Researcher: The target is the addiction module toxin RelE from Campylobacterales: MIYELSVKEEVENDLSKLSFSQRLLVFKQFKKIQKSPELGQLLGNKSGLNLSGYRKMYVDKKKIRIVYHIIEERIVVEVVAVGKRNDMEVYKKASERR

The starting binder is a nanobody: EVQLVESGGGLVQPGGSLRLSCAASGFISSIRSLGWFRQAPGQEREFVALIFSSGSITDYSDSARGRFTISRDNAKNTVYLQMNSLKPEDTGVYFCAASRRLFALGPSDYDYWGQGTQVTVSS

Predicted starting complex, target first:
Amino acid sequence: MIYELSVKEEVENDLSKLSFSQRLLVFKQFKKIQKSPELGQLLGNKSGLNLSGYRKMYVDKKKIRIVYHIIEERIVVEVVAVGKRNDMEVYKKASERR
Amino acid sequence: EVQLVESGGGLVQPGGSLRLSCAASGFISSIRSLGWFRQAPGQEREFVALIFSSGSITDYSDSARGRFTISRDNAKNTVYLQMNSLKPEDTGVYFCAASRRLFALGPSDYDYWGQGTQVTVSS
Repeated sequence: MIYELSVKEEVENDLSKLSFSQRLLVFKQFKKIQKSPELGQLLGNKSGLNLSGYRKMYVDKKKIRIVYHIIEERIVVEVVAVGKRNDMEVYKKASERR
Repeated sequence: EVQLVESGGGLVQPGGSLRLSCAASGFISSIRSLGWFRQAPGQEREFVALIFSSGSITDYSDSARGRFTISRDNAKNTVYLQMNSLKPEDTGVYFCAASRRLFALGPSDYDYWGQGTQVTVSS
């Protein structure tokens, strides 16, 4: 089963901060998420940010993190944030966009 | 339920320019990205350019970068491909495509397709 991919509007701004080559890597990972969304690492409470039920995957040698969740009743995966791995900003954005 | 109609193709000499248009109609509010593909005889469709429906991002294939420009006119629901410095290897049928997704790695990423417009670059 291949899930439909939904990308929150705010993620467009996240993507605009990446280079073209980085966006291509993110797009390739979106296909993997659609095909095997359960392979992403489950998140929980991250430093006071409740991301229970959300998952992450990485691209670009783990420099970029994609945060998403699965909406099983609609067979949809929804990407809520994309950003550099080396700070908590992507998790803060994902928590705010829930 | 989305219809795409291309126009603007034709015969042009090497070094010339063409502007392709893609008029979108139907349930276009669901579209997150639009793109152009091209297909030479006996070849697979290849990505040329994409634009997010918001207009925030454009991306190009290596062969198109620096020579082609994708743009859009929201009032007319029309996407354009300005093609400059055309070469014989740009010859092919150019297809407009639309997707409910933001990404465009290949033809399978697009949900709706136009019928194509022929571009021929020849001396």

How does it sit?

Modeller: All structures and binding outcomes here are computed predictions, not measurements. Numbering runs sequentially along each chain, without an antibody scheme.

In CDR1, R32 forms a salt bridge with target E12, which also takes hydrogen bonds from CDR2 residues S54 and S56. The binder's F52, I57 and D59 lie against RelE's helices. CDR3 supplies hydrophobic contacts through L102, F103 and L105, while its D109 pairs with target K31. This design is our template, meaning the best so far, on which each step builds.

Researcher: What do the binder replacements F52→L and D109→N do?

Modeller: Predicted affinity is lower. Leucine removes the ring lying against target E12, L15 and F27, and asparagine removes the charge facing target K31. The variant has no reliable pose, so neither loss can be singled out.

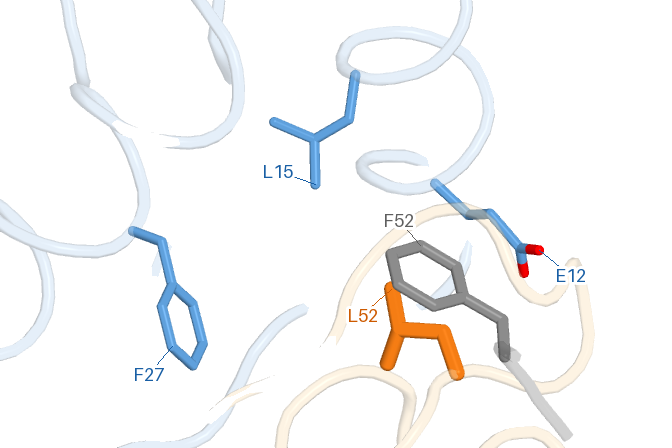
F52→L beside target E12, L15 and F27, with the old side chain gray, the new one orange and target residues blue. In every panel, a dashed line is a polar contact in that particular model; the description keeps to bonds found in a majority of the models.

Researcher: And D59→V with L105→D?

Modeller: The modelled interaction gets weaker, with no dependable placement. Valine cannot keep D59's salt bridge to target R23. Aspartate puts a charge where L105 meets target L24 and F27, probably a poor match for those oily side chains.

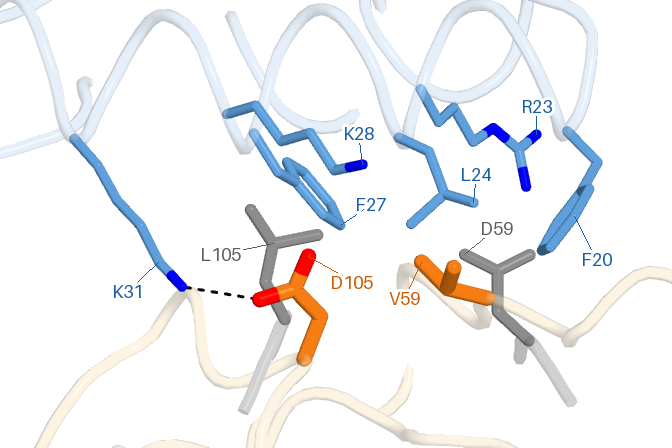
D59→V and L105→D near target R23, L24 and F27.

Researcher: What about I57→E and L105→F?

Modeller: This is a poorer predicted binder, and its pose is uncertain. I57 rests against target L15, S16 and R23. Burying a glutamate there may be costly, or the larger ring at binder position 105 may fit badly.

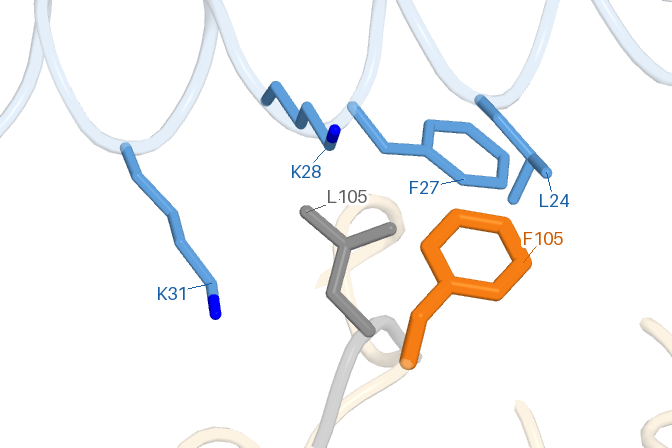
L105→F, overlaid on the template's pose, near target L24 and F27.

Researcher: Suppose CDR3 takes R100→A and L102→V.

Modeller: Predicted affinity is about the same, so the template stays. Neither arginine nor alanine at 100 makes a lasting contact, and valine keeps leucine's contacts with target V7 and E12. A smaller hydrophobic residue seems tolerated, although binder F52 loses touch with target F27.

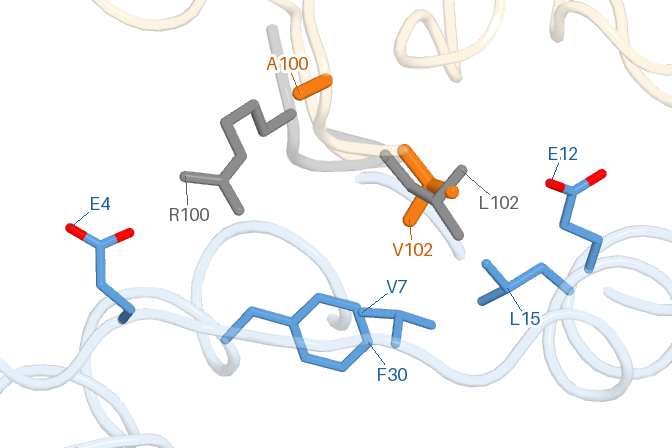
L102→V and R100→A with target E4, V7 and E12.

Researcher: How do D59→W and L105→Q fare?

Modeller: The variant is predicted to bind more weakly and cannot be placed reliably. Tryptophan adds bulk beside target F20 and cannot form the salt bridge to target R23, while glutamine brings a polar group to a hydrophobic contact. Either could hurt.

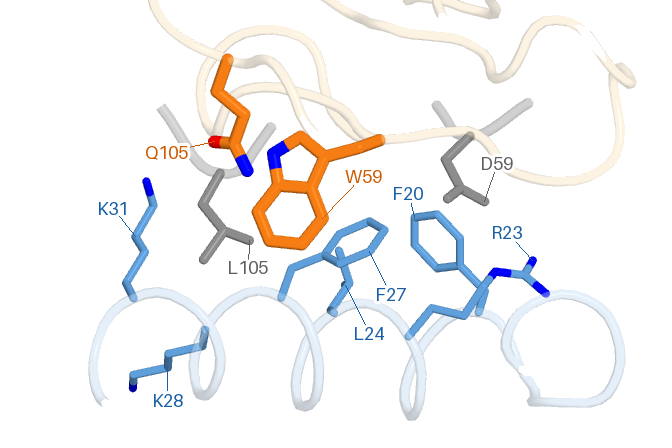
D59→W and L105→Q near target F20, R23, L24 and F27.

Researcher: What if F52→L comes with F103→M?

Modeller: Predicted binding is essentially unchanged, and neither replacement is kept. L52 touches only target E12. M103 keeps target F27 but trades target L5 and F30 for K31, and framework R65 leaves target F20. The modelled interface can evidently manage without these two rings.

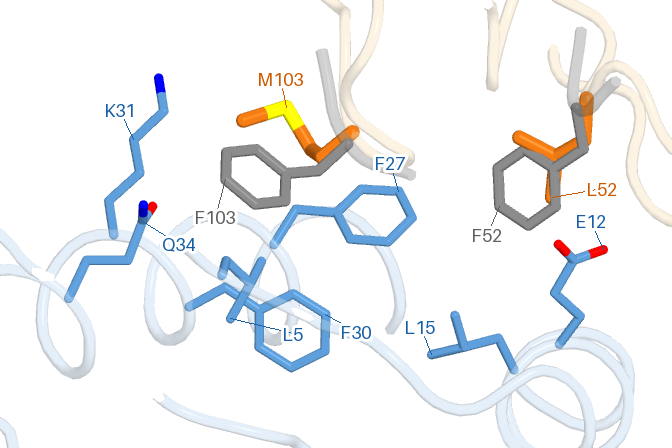
F103→M and F52→L with target L5, E12, F27, F30 and K31.

Researcher: And F52→R with D109→L?

Modeller: Predicted affinity drops, and no clear pose emerges. Arginine brings charge to a site bordered by target L15 and F27, while leucine cannot pair electrostatically with target K31. Their separate effects are unknown.

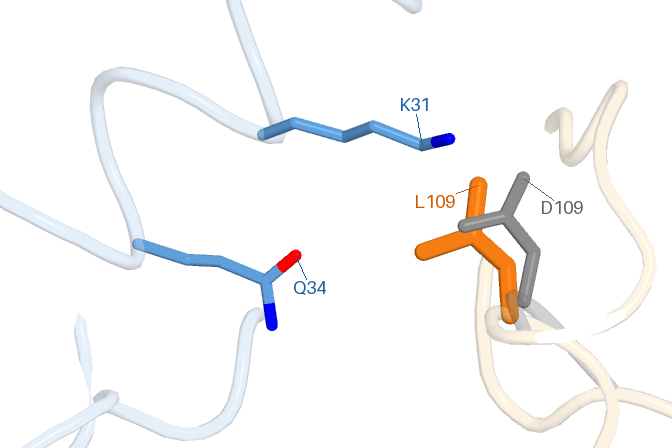
D109→L, overlaid on the template's pose, beside target K31 and Q34.

Researcher: What comes of S54→F and L105→V?

Modeller: A poorer predicted binder, without a trustworthy pose. Phenylalanine lacks the hydroxyl that serine offers target E12, and valine may be too short to cover target L24 and F27 as leucine does.

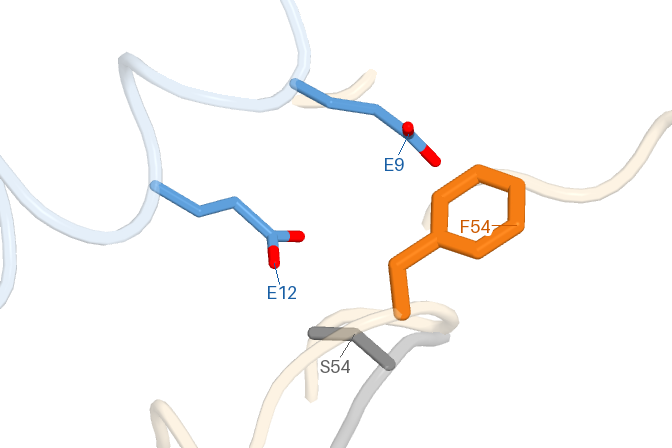
S54→F beside target E9 and E12.

Researcher: How about R32→L with L102→I?

Modeller: The modelled interaction is weaker and its geometry unresolved. Leucine cannot reproduce R32's salt bridge to target E12 or its hydrogen bond to the backbone of target V7. That seems a likelier cause than the conservative change at 102, but this step doesn't separate them.

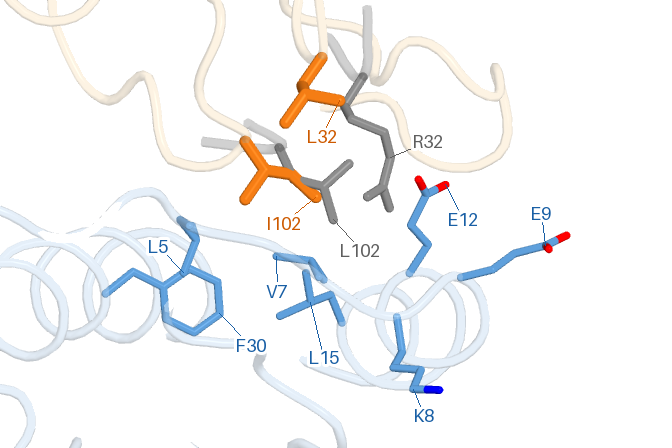
L102→I and R32→L near target V7, E9 and E12.

Researcher: And L102→K with S108→Q?

Modeller: Predicted affinity is lower, with no settled pose. S108 has no stable contact to lose, so suspicion falls on the lysine. Although target E12 is acidic, the neighbouring target V7 may call for a nonpolar partner.

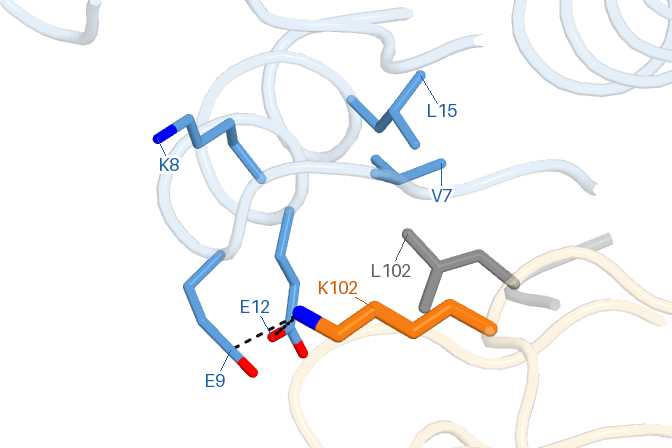
L102→K with target V7, E9, E12 and L15.

Researcher: What happens with T58→D and L102→E?

Modeller: This pair is also predicted to bind more weakly, and its placement is unclear. T58 only grazes target R23. Glutamate at 102 would put an acid beside target E12, so repulsion is plausible.

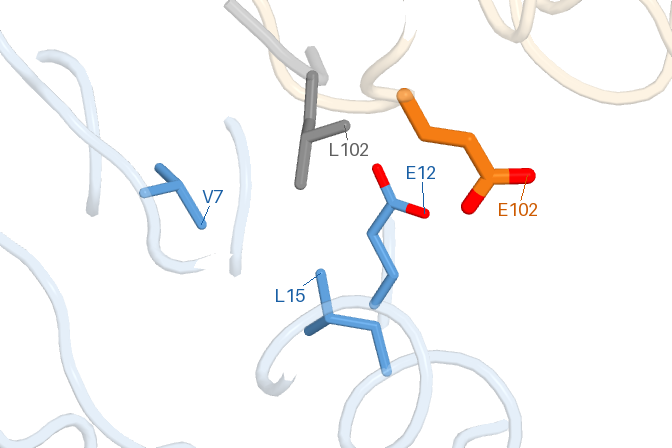
L102→E beside target V7, E12 and L15.

Researcher: What about I57→Q and D59→Y in CDR2?

Modeller: The modelled interaction gets weaker. Glutamine makes the contact with target L15 more polar, and tyrosine removes the charge paired with target R23. Without a reliable pose, these remain possible causes only.

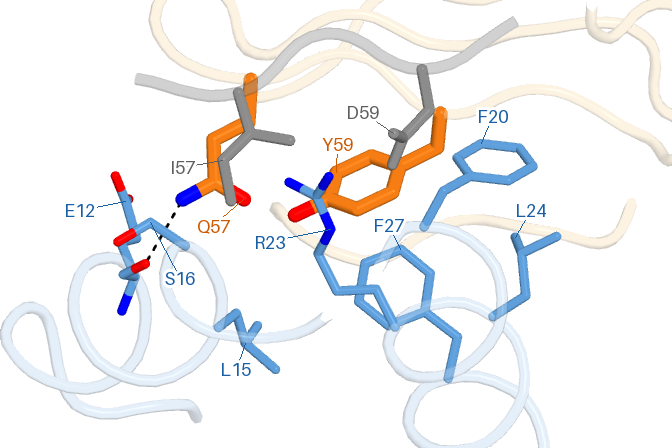
I57→Q and D59→Y near target L15, S16, F20 and R23.

Researcher: And F103→Y with D109→Q in CDR3?

Modeller: Predicted affinity is far higher, and this becomes the template. The pose shifts. Y103 keeps the ring contacts with target L5, F27 and F30 and adds target V7. Q109 gives up the salt bridge to target K31, instead lying against target E4 and hydrogen bonding to the backbone of target L5. An amide suits the exposed backbone of a strand, which may help anchor this pose.

Elsewhere, binder R32 gains a salt bridge to target E9, and binder I57 and D59 reach target F27. The binder loses the hydrogen bonds from R32 to target V7 and from S56 to target E12, plus F52's contact with target F27. The credit belongs to the two replacements together.

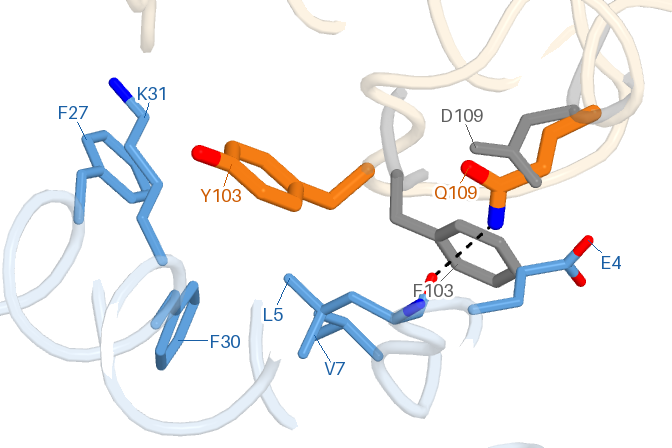
F103→Y and D109→Q, with the earlier binder overlaid on the variant's pose, near target E4, L5, V7, F27, F30 and K31.

Researcher: From there, what do F52→W and Y103→R do?

Modeller: They make a far poorer predicted binder, with no convincing pose. Arginine puts charge into the hydrophobic patch that Y103 covers, and tryptophan may crowd target E12 and L15.

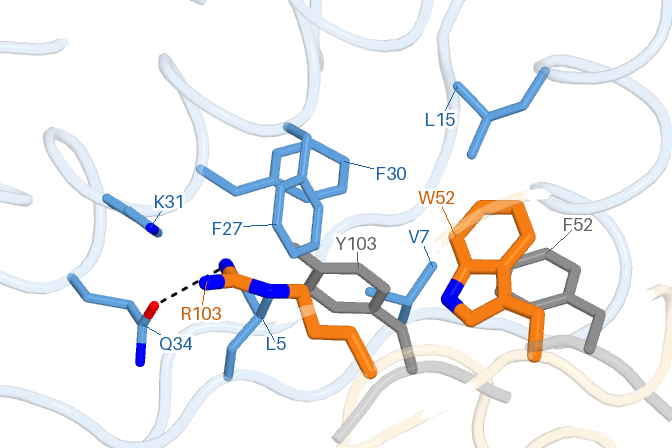
Y103→R and F52→W with target L5, V7, L15, F27 and F30.

Researcher: How do R101→K and L102→F fare?

Modeller: Predicted affinity is much lower. Lysine loses R101's salt bridge to target E4. F102 keeps leucine's contacts with target E9 and E12 and adds target V7, V11 and L15, while binder S108 gains a hydrogen bond to target E4. However, binder F52 and I57 both lose target L15, and binder S54 loses its bond to target E12. The ring may be displacing CDR2, or the missing salt bridge may matter more.

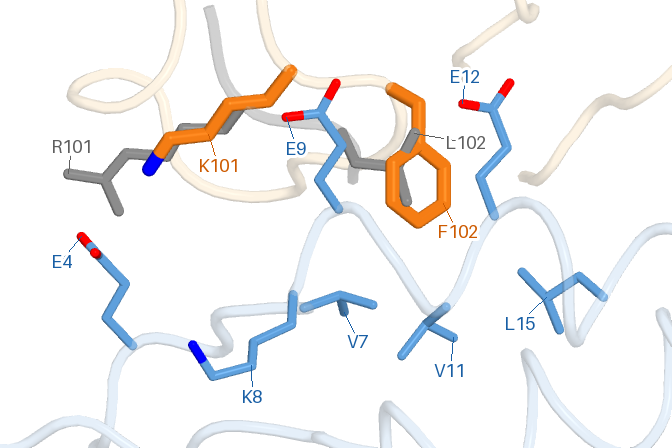
L102→F and R101→K near target E4, V7, V11, E12 and L15.

Researcher: What about I28→T with G55→T?

Modeller: The variant is predicted to bind more tightly and becomes the template. Position 28 in CDR1 has no lasting contact before or after. In CDR2, glycine has none either, but T55 nestles against target E12 and hydrogen bonds to it through both backbone and side chain, while binder S54 lets go. T55 is the likelier contributor, though it isn't tested alone.

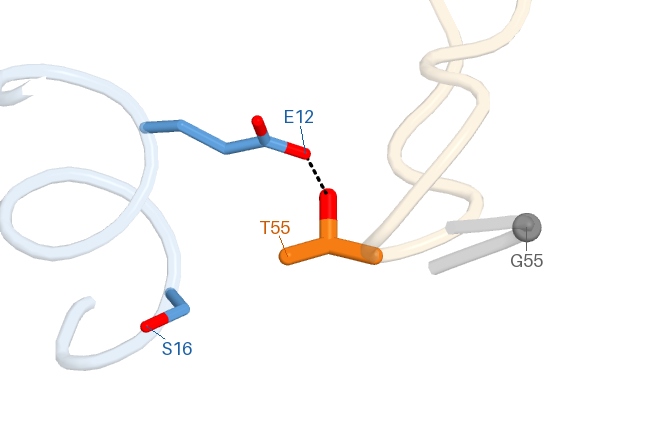
G55→T, with the earlier binder overlaid on the variant's pose, beside target E12 and S16.

Researcher: And R32→H with I57→F?

Modeller: The modelled interaction gets much weaker, with no reliable pose, so the template stays. Histidine is shorter and mostly neutral, making it unlikely to keep the salt bridge to target E9. Phenylalanine may be too bulky for I57's place among target L15, S16, R23 and F27.

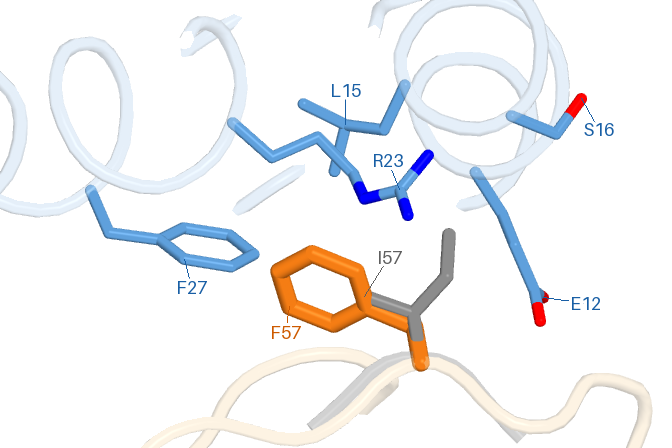
I57→F, overlaid on the template's pose, near target L15, S16, R23 and F27.

Researcher: Which design is best overall?

Modeller: The one carrying I28→T, G55→T, F103→Y and D109→Q. Its interface is modelled with confidence, and it is predicted to bind far more tightly than the start.

Its sequence is: EVQLVESGGGLVQPGGSLRLSCAASGFTSSIRSLGWFRQAPGQEREFVALIFSSTSITDYSDSARGRFTISRDNAKNTVYLQMNSLKPEDTGVYFCAASRRLYALGPSQYDYWGQGTQVTVSS

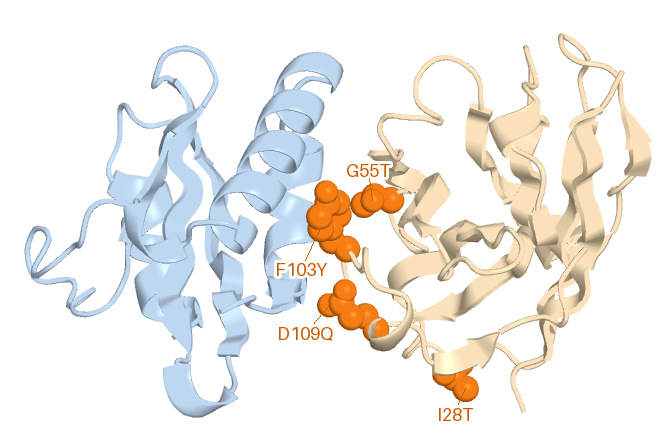
The whole final complex, with the target pale blue, the binder pale orange and side chains that differ from the start as orange spheres.

Researcher: What does this target want from a binder?

Modeller: The predictions favor a hydrophobic centre with polar partners around it. On the binder, Y103 covers target L5, V7, F27 and F30, while I57 and F52 meet target L15. Leucine suits binder position 102, with valine tolerated in the starting design. Binder D59 and L105 end up beside target K31, the former in a salt bridge, although framework R65 brings a like charge close to that lysine.

Around this centre, they favor arginines at binder positions 32 and 101 for target E9 and E4, a small hydrogen-bonding residue at 55 for target E12, and an amide at 109 for the backbone of target L5.

They disfavor charge at binder positions 52, 102 and 103, polar residues at 57 and 105, and aromatic bulk at 57 and 102. Because every step pairs two replacements, each preference for a single position remains an inference.